# Side-chain swaps in a nanobody against SsrA-binding protein

The target is SsrA-binding protein from Gammaproteobacteria: MSQTKSSTIALNRRARHEFFIEERFEAGLSLLGWEVKSLRAGKCNLTDAYVLLKNNEAWVIGVHIQPLIAASTHVIADPTRTRKLLLRAREIDRLFGEVKQKGHTCIPLAMYWSGGRAKIEIALVKGKQLHDKRDAEKDRDWKREKARVMRNRG

The starting nanobody is: QVQLVESGGGSVQAGGSLRLSCAASGVYSLLDDLGWFRQAPGKQREFVAAIDRESGTTYYADSVKGRFTITRDNAKNTMYLQMDSLKPEDTAVYYCNARQKLNEWFSRNYWGQGTQVTVSS

This is the structural model for those sequences.
């Protein structure tokens, strides 16, 4: 999916640095009215987002859609609410099968307008590296300390 | 993008107390583990304390147990490190850390810029 200035809402540039992209999917989104308005103003960030696969459904976690200042005072806007992805059953099955493989996950790449609706491109990706070597050592310290405490509780 | 900003560092006499704060911007609910690390001059960075953002379960390095207390306030997207009974060996730059677990294979780490803590004898 090439960037076009007229249709692009947001790009996840971080994902291209972290992962090799293996397969891409276009998904719909179940959006609230205030979210659609915010997306038209370009108020969306995907940088920290990821795709969760659970109960035979796909969800995007951590997409930040900033409410407009003019949003109704009667709307309780959660800018980071979990949002369901609209995909074909075959696509869901494909995603579930692949994310179990070592080193694989699913990440949103871009959000854009298509046919008057907001769409999100997600991808099956493989990690270029699990962690920087320095980060991997810190991660082991975290896991070791947590495991020690958790063993005492159960 | 998640960003972390520490505050509360400074100088104190041995036996004194300091409270560090770490405010998170961006999508706080993505963060699974919050913690503090420290680095003294000429030494490797070491783990100090951690808290599970959702459950509140805490973890401490042996060197700080009983003296330091980590807490978090999920309404303010902020975590705290209460440091009591400070010793000269606690002198270090303290770094706020947060970890986002994408799955069993990948985690992302976010780091603050650090805040200096100096304990005089």
């Amino acid at each position: 999916m090439s960037q076009t200035k007229s249709s692009t809402i947001a790009l996840n540039r971080r994902a291209r640095h972290e992962f090799f992209i293996e397969e891409r999917f276009e998904a719909g989104l179940s959006l609230l009215g205030w979210e659609v308005k915010s997306l038209r103003a370009g108020k969306c960030n995907l940088t920290d987002a990821y795709v969760l696969l659970k109960n035979n459904e796909a969800w995007v976690i951590g997409v930040h859609i900033q409410p407009l200042i003019a949003a109704s005072t009667h709307v309780i806007a959660d800018p980071t609410r979990t949002r369901k992805l609209l995909l074909r059953a075959r696509e869901i099955d494909r995603l579930f099968g692949e994310v179990k493989q070592k080193g694989h996950t699913c990440i949103p790449l871009a959000m854009y307008w298509s046919g008057g609706r907001a769409k999100i491109e997600i991808a099956l990706v493989k990690g270029k590296q699990l962690h920087d070597k320095r980060d991997a050592e810190k991660d082991r310290d975290w896991k070791r300390e947590k495991a020690r405490v958790m063993r005492n509780r159960g | 993008q998640v960003q972390l900003v520490e505050s509360g560092g400074g100088s104190v006499q041995a036996g004194g107390s300091l409270r560090l704060s770490c405010a998170a911007s961006g999508v706080y609910s993505l963060l699974d583990d919050l913690g503090w690390f420290r680095q003294a001059p000429g030494k490797q960075r070491e783990f100090v304390a951690a808290i599970d953002r959702e459950s509140g379960t805490t973890y401490y390095a042996d060197s700080v147990k009983g003296r330091f207390t980590i807490t978090r306030d999920n309404a303010k997207n902020t975590m705290y490190l209460q440091m009591d009974s400070l010793k000269p060996e606690d002198t270090a730059v303290y770094y706020c850390n947060a970890r986002q677990k994408l799955n069993e294979w990948f985690s992302r780490n976010y780091w603050g810029q650090g805040t200096q803590v100096t304990v005089s004898s």

Residues are numbered sequentially along each chain, so the nanobody does not follow an antibody numbering scheme. All structures and binding outcomes here are computed predictions, not measurements.

The site spans several parts of the target. A helix near its C-terminus presents Trp142 among charged residues such as Lys146 and Arg148, and meets the binder's framework and CDR residues. Another helix carries Arg14 and Glu18, while strands and loops supply Phe19, Asp48, Tyr50, Thr80 and the stretch around His104. The binder reaches these mainly through CDR1 and CDR3.

Each trial is built on the best design so far, called the current lead, and compared with it.

## Trial 1: Asp32His + Glu104Gly

Swapping Asp32His in CDR1 and Glu104Gly in CDR3 makes predicted binding stronger. Neither binder position holds a steady contact with the target before or after, so contacts do not explain the gain. The pair removes negative charge, and glycine may let CDR3 bend more easily, but neither swap can be credited alone. Both pass into the current lead.

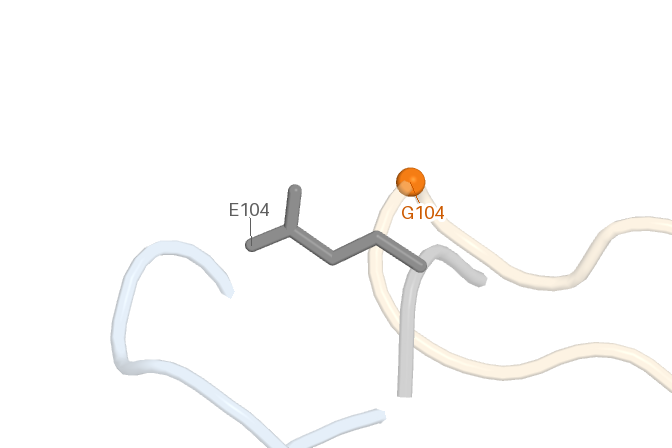
Glu104Gly is shown with no target residue close enough to draw; in the close-ups, the old side chain is gray, the new one orange and target residues blue. Each close-up shows one of several predicted models, with close polar atoms joined by dashes; only those that persist from model to model count as bonds in the text.

## Trial 2: Phe106Thr + Tyr110Ile

Phe106Thr + Tyr110Ile, both in CDR3, is expected to hurt a great deal. In the current lead, the binder's Phe106 rests against the target's Phe19, while its Tyr110 hydrogen-bonds to the target's Arg14 and Asp48 and lies against Arg14. The variant cannot be placed reliably on the target, so its new contacts are unknown. Both aromatic rings are gone and isoleucine has no hydroxyl, but the trial cannot say which loss matters. The pair is dropped.

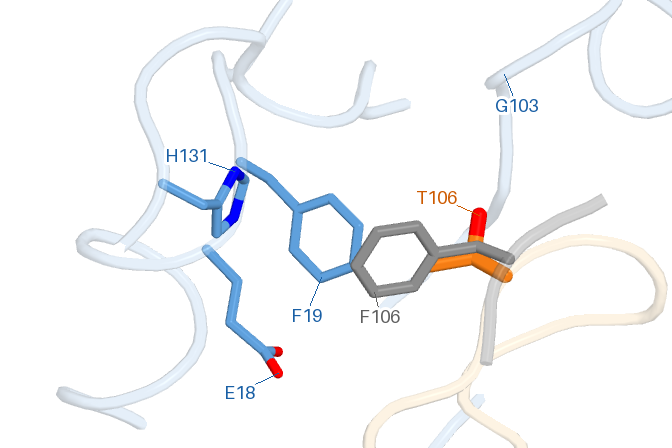
Phe106Thr is overlaid on the earlier design's pose, near the target's Glu18, Phe19, Gly103 and His131.

## Trial 3: Ala50Pro + Asn97Pro

With Ala50Pro in CDR2 and Asn97Pro at the base of CDR3, computed binding goes down. The binder's Ala50 sits against the target's Trp142, which Asn97 only grazes, and the variant has no dependable bound arrangement. Proline restricts the backbone and lacks an amide hydrogen, so either swap might distort the surface that receives the tryptophan. Neither is kept.

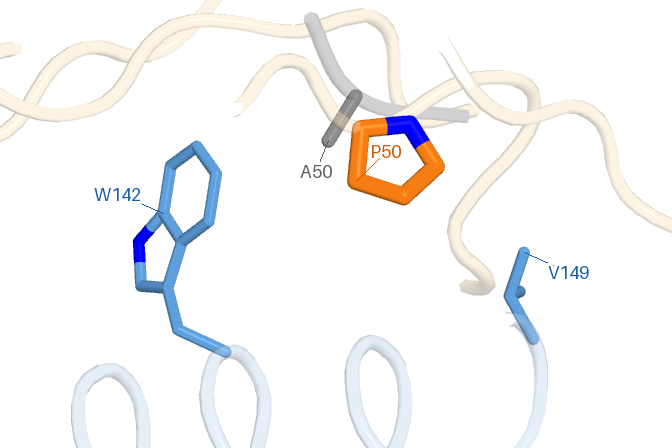
Ala50Pro is shown with the target's Trp142 and Val149.

## Trial 4: Leu30Gly + Asn103Phe

Leu30Gly in CDR1 with Asn103Phe in CDR3 is expected to reduce affinity sharply. The binder's Leu30 nestles among the target's Asp48, Tyr50, Ile61 and Gly62. Its Asn103 hydrogen-bonds to the target's Thr105 and to the backbone of Val51.

How the variant would sit is uncertain. Glycine removes a hydrophobic side chain from a partly greasy patch, and phenylalanine puts a bulky ring where a polar group met the target's strands. Either could account for the loss, and the current lead stands.

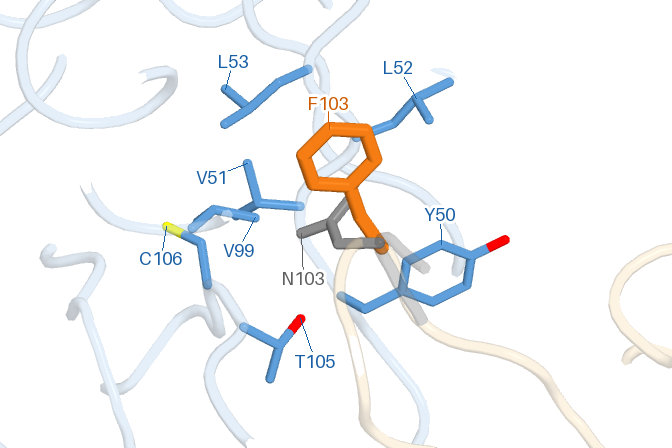
Asn103Phe is shown among target residues including Tyr50, Val51, Leu53 and Thr105.

## Trial 5: Arg99Tyr + Tyr110Asp

Predicted binding is much weaker with the CDR3 pair Arg99Tyr + Tyr110Asp, and no convincing complex emerges. The binder's Arg99 lies near the target's Lys146, so tyrosine might relieve a repulsion between like charges. Aspartate at 110, however, removes the ring that lies on the target's Arg14 and could bring a negative charge close to its Asp48. Any benefit at 99 would be hidden by the overall loss, and both swaps are discarded.

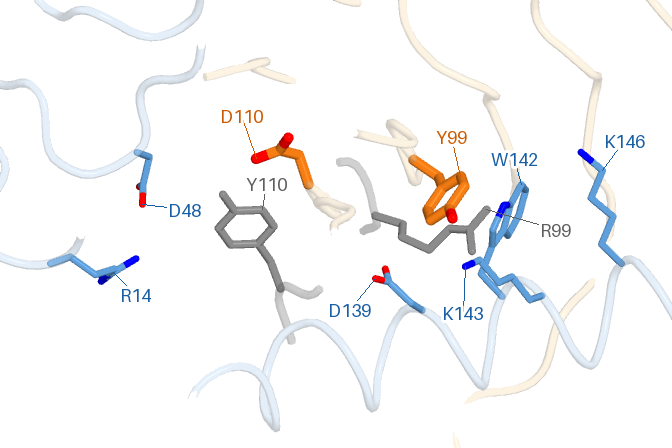
Arg99Tyr and Tyr110Asp are shown with target residues including Arg14, Asp48, Trp142 and Lys146.

## Trial 6: Tyr110Asn

On its own, the CDR3 swap Tyr110Asn is predicted to be very harmful. The binder's tyrosine bonds to the target's Arg14 and Asp48, whereas the asparagine variant has no trustworthy placement. Asparagine can form hydrogen bonds too, but it is shorter and offers no broad ring for arginine to lie against. Polarity alone appears insufficient here, and Tyr110 stays.

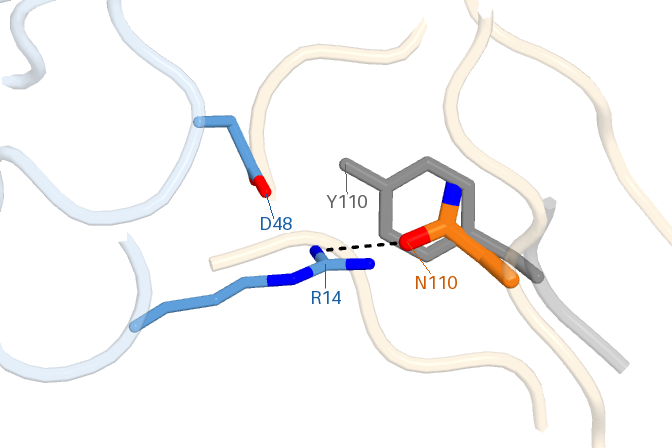
Tyr110Asn is shown with the target's Arg14 and Asp48.

## Trial 7: Asn103Phe + Phe106Gly

Computed binding goes down steeply for Asn103Phe + Phe106Gly in CDR3. The swaps remove the binder's amide beside the target's Val51 and Thr105, along with its ring against the target's Phe19, and the binding mode becomes unclear. Phenylalanine at 103 has now appeared in two unfavorable pairs, which casts suspicion on it without isolating it. The current lead is unchanged.

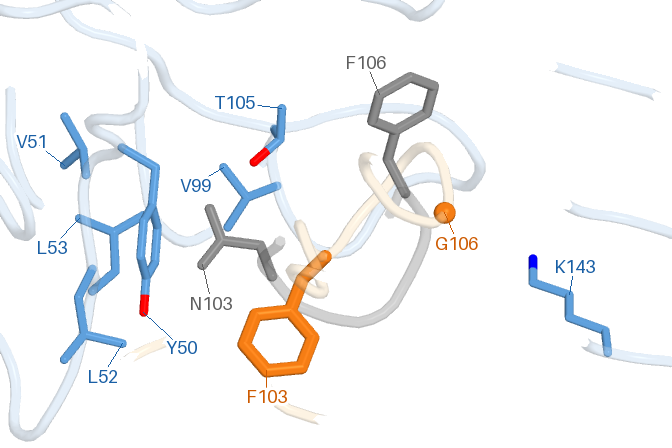
Asn103Phe and Phe106Gly are overlaid on the earlier design's pose, with target residues including Tyr50, Val51 and Thr105.

## Trial 8: Arg108Gln

Arg108Gln in CDR3 is expected to hurt badly. The binder's Arg108 forms a salt bridge with the target's Glu18, hydrogen-bonds to the backbone of Asp48 and presses against Arg14 and Glu18. With glutamine, the nanobody finds no well-defined position.

A neutral side chain would remove the repulsion from the target's Arg14, but it also gives up the salt bridge and some reach. Those attractions seem to outweigh the nearby like charge, so arginine is retained.

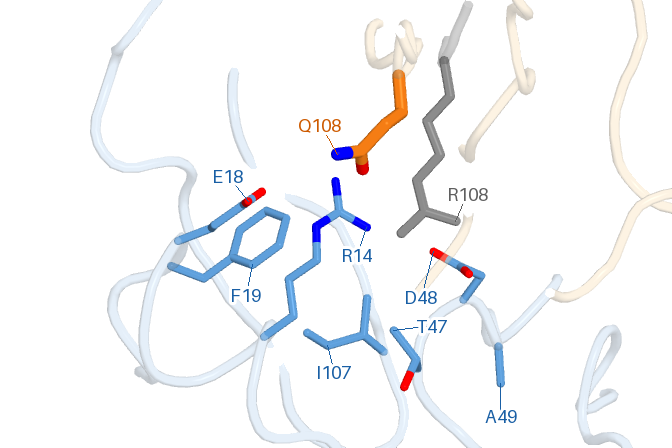
Arg108Gln is shown with target residues including Arg14, Glu18 and Asp48.

## Trial 9: Phe106Val

The CDR3 swap Phe106Val is expected to enhance affinity. Where the binder's phenylalanine touched the target's Phe19, valine lies against the target's Gly103 and Thr105. A compact hydrophobic side chain may fit this neighboring surface better than a large ring fits the old one.

The ring at 106 is therefore dispensable in the predictions. That points toward the partner swaps in trials 2 and 7, although threonine and glycine are not tested alone. Val106 joins the current lead.

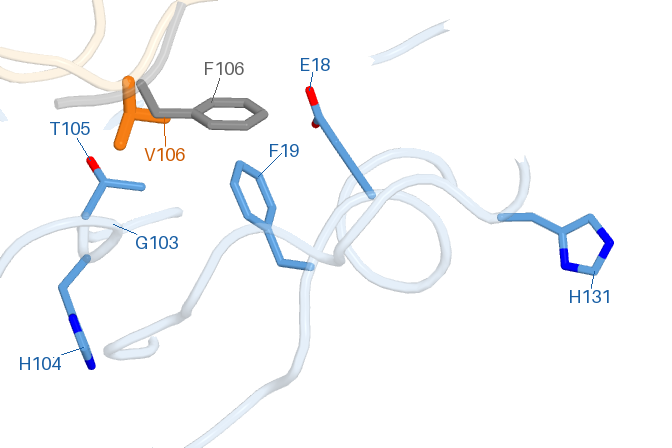
Phe106Val is shown with target residues including Phe19, Gly103, His104 and Thr105.

## Trial 10: Gln100Leu + Asn103Ser

Gln100Leu + Asn103Ser, both in CDR3, leaves predicted binding far weaker. In the current lead, the binder's Gln100 hydrogen-bonds to the backbone of the target's Asp48, and its Asn103 bonds to the target's Thr105 and the backbone of His104. The variant's contacts cannot be read with confidence. Leucine's side chain cannot hydrogen-bond at all, while serine's can, though at shorter range. This trial does not separate the two, and the pair is set aside.

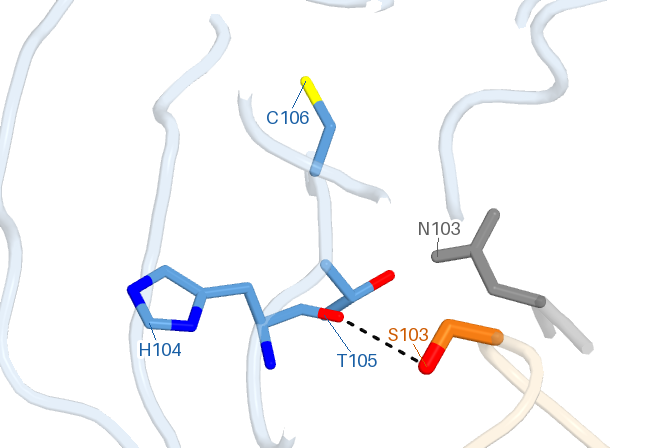
Asn103Ser is shown with the target's His104, Thr105 and Cys106.

## Trial 11: Tyr110Phe

With Tyr110Phe in CDR3, computed binding goes down by a wide margin. The binder's hydrogen bonds to the target's Arg14 and Asp48 give way to an unresolved interface, although the swap removes only a hydroxyl. Asparagine offered polarity without the ring, and phenylalanine offers the ring without polarity. Together they suggest that this site needs a hydrogen-bonding group held at tyrosine's reach. The swap is not adopted.

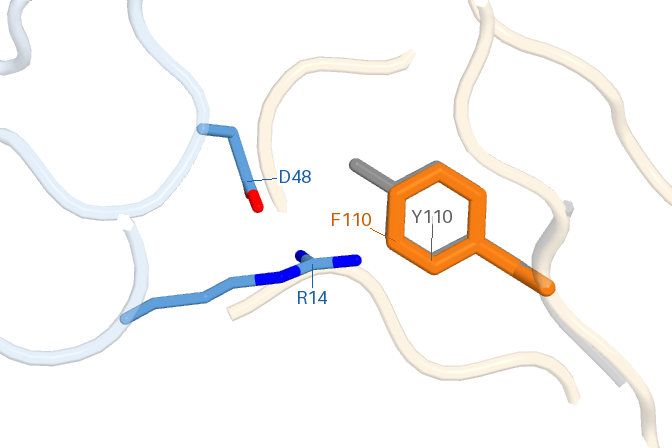
Tyr110Phe is shown with the target's Arg14 and Asp48.

## Trial 12: Ser29Lys + Asn103Ser

Ser29Lys in CDR1 with Asn103Ser in CDR3 is predicted to be very helpful. The binder's Ser29 had no lasting contact, but the longer lysine lies along the target's Thr80 and hydrogen-bonds to its backbone. At 103, the asparagine's bonds to the target's His104 and Thr105 are replaced by a bond to the backbone of Val51 and a backbone hydrogen bond with Thr105. The smaller serine may let CDR3 settle closer to these strands.

Elsewhere, the binder's Asp62 regains a salt bridge with the target's Arg148 that the starting design had, and the binder's Trp105 loses touch with the target's Lys102. The credit belongs to the pair, and both swaps enter the current lead. Since Ser103 is accommodated here, Gln100Leu becomes the likelier cause of the loss in trial 10.

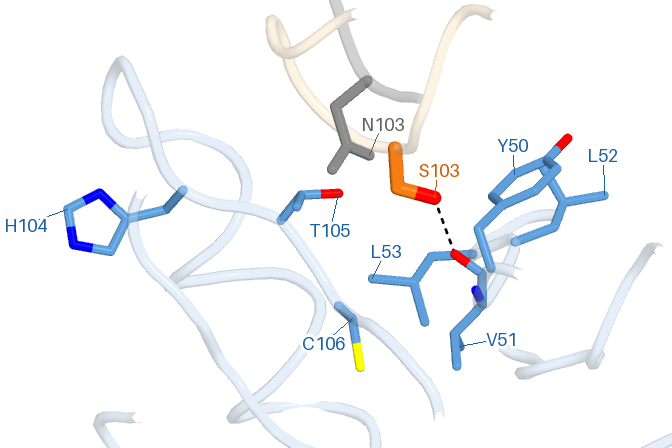
Asn103Ser is shown with target residues including Tyr50, Val51, His104 and Thr105.

## Trial 13: Glu54Lys

Glu54Lys in CDR2 is predicted to be harmless, with binding about the same. Neither side chain engages the target consistently, which probably explains why even a charge reversal makes so little difference. With nothing gained, the current lead keeps Glu54.

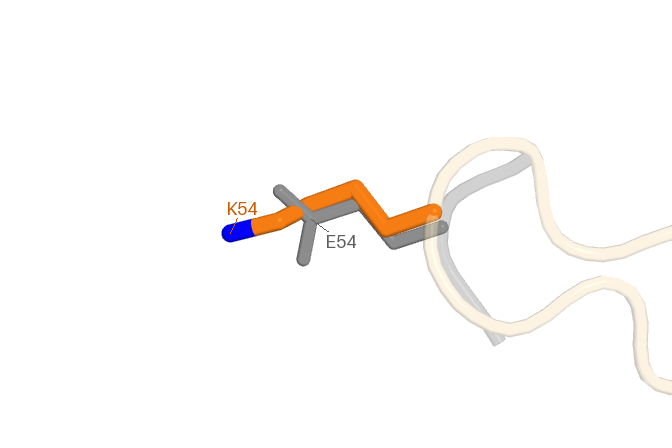
Glu54Lys is shown with no target residue near enough to draw.

## Trial 14: Gly104Arg

Gly104Arg in CDR3 makes predicted binding weaker. The binder's glycine just brushes the target's Val99 and His104, and arginine makes no steady contact in its place.

The neighbors shift, however. The binder's Ser103 loses its bonds to the target's Val51 and Thr105 and bonds to the backbone of His104 instead, while the binder's Phe47 leaves the target's Trp142. New hydrogen bonds from the binder's Lys29 to the target's Thr82, and from its Leu102 to the target's Thr105, apparently do not compensate. Glycine may permit a loop shape that larger residues disfavor, which would also fit the replacement of glutamate in trial 1. Gly104 remains.

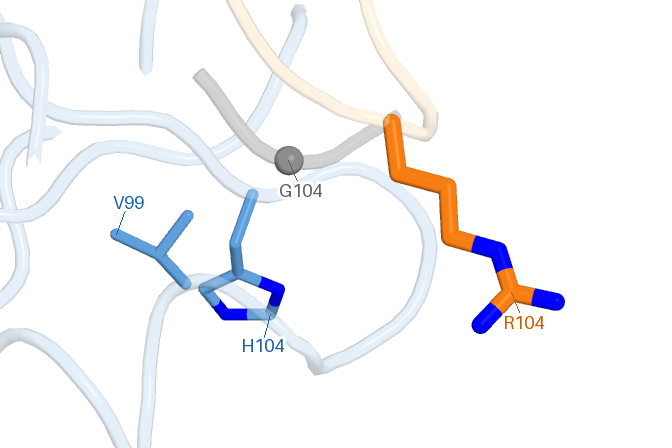
Gly104Arg is shown with the target's Val99 and His104.

## Trial 15: Lys29Ser + Trp105Tyr

Lys29Ser in CDR1 with Trp105Tyr in CDR3 is expected to reduce affinity greatly. Returning to serine removes the binder's packing and hydrogen bond at the target's Thr80. The binder's Trp105 only skims the target's Val99 and Lys100, and tyrosine has no persistent contact. The lost Thr80 interaction is the more visible explanation, but tryptophan could also help shape CDR3. Neither swap is carried forward.

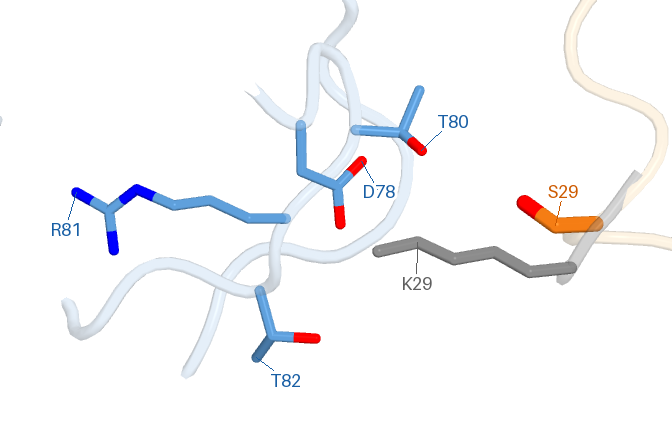
Lys29Ser is shown with the target's Asp78, Thr80, Arg81 and Thr82.

## The final design

The best design overall comes from trial 12 and carries Ser29Lys + Asp32His + Asn103Ser + Glu104Gly + Phe106Val. Its predicted binding is far stronger than that of the starting nanobody, and its interface is modelled with confidence.

Its sequence is: QVQLVESGGGSVQAGGSLRLSCAASGVYKLLHDLGWFRQAPGKQREFVAAIDRESGTTYYADSVKGRFTITRDNAKNTMYLQMDSLKPEDTAVYYCNARQKLSGWVSRNYWGQGTQVTVSS

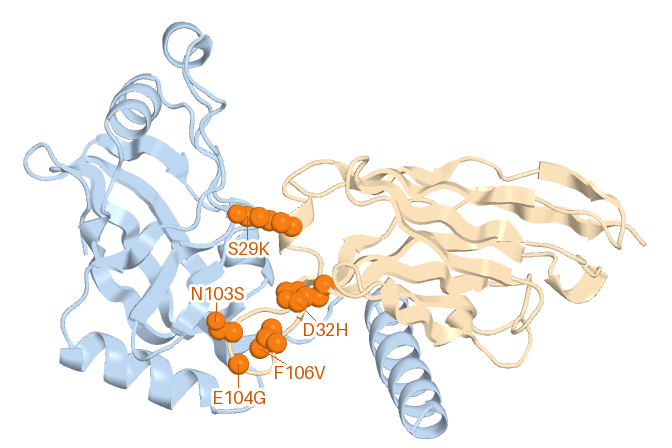
The whole final complex shows the target in pale blue and the binder in pale orange, with side chains that differ from the start as orange spheres.

## What this target wants from a binder

The predictions most clearly favor keeping the binder's Arg108 and Tyr110 against the target's Arg14, Glu18 and Asp48. Position 108 appears to need a long, positive side chain, and position 110 a ring bearing a hydroxyl. Even conservative replacements are predicted to be costly.

Near the target's Val51 and its Gly103 to Thr105 stretch, the predictions favor compact binder residues: a small polar serine at 103, glycine at 104 and a hydrophobic valine at 106. They also favor Lys29 reaching the target's Thr80, a polar Gln100 at the backbone of Asp48, and a hydrophobic Leu30 against Tyr50 and Ile61. The evidence for 29, 30, 100 and 103 comes only from paired swaps.

In the final model, the target's Trp142 is covered by the binder's Asp33, Phe37, Phe47, Ala50 and Arg99. Beside it, the binder's Asp33 and Asp62 pair with the target's Lys146 and Arg148, though no trial tests these salt bridges directly.

The predictions argue against arginine at binder position 104 and, less firmly, against a bulky ring at 103 or prolines at 50 and 97. Reversing the charge at position 54, which makes no steady contact with the target, is expected to gain nothing.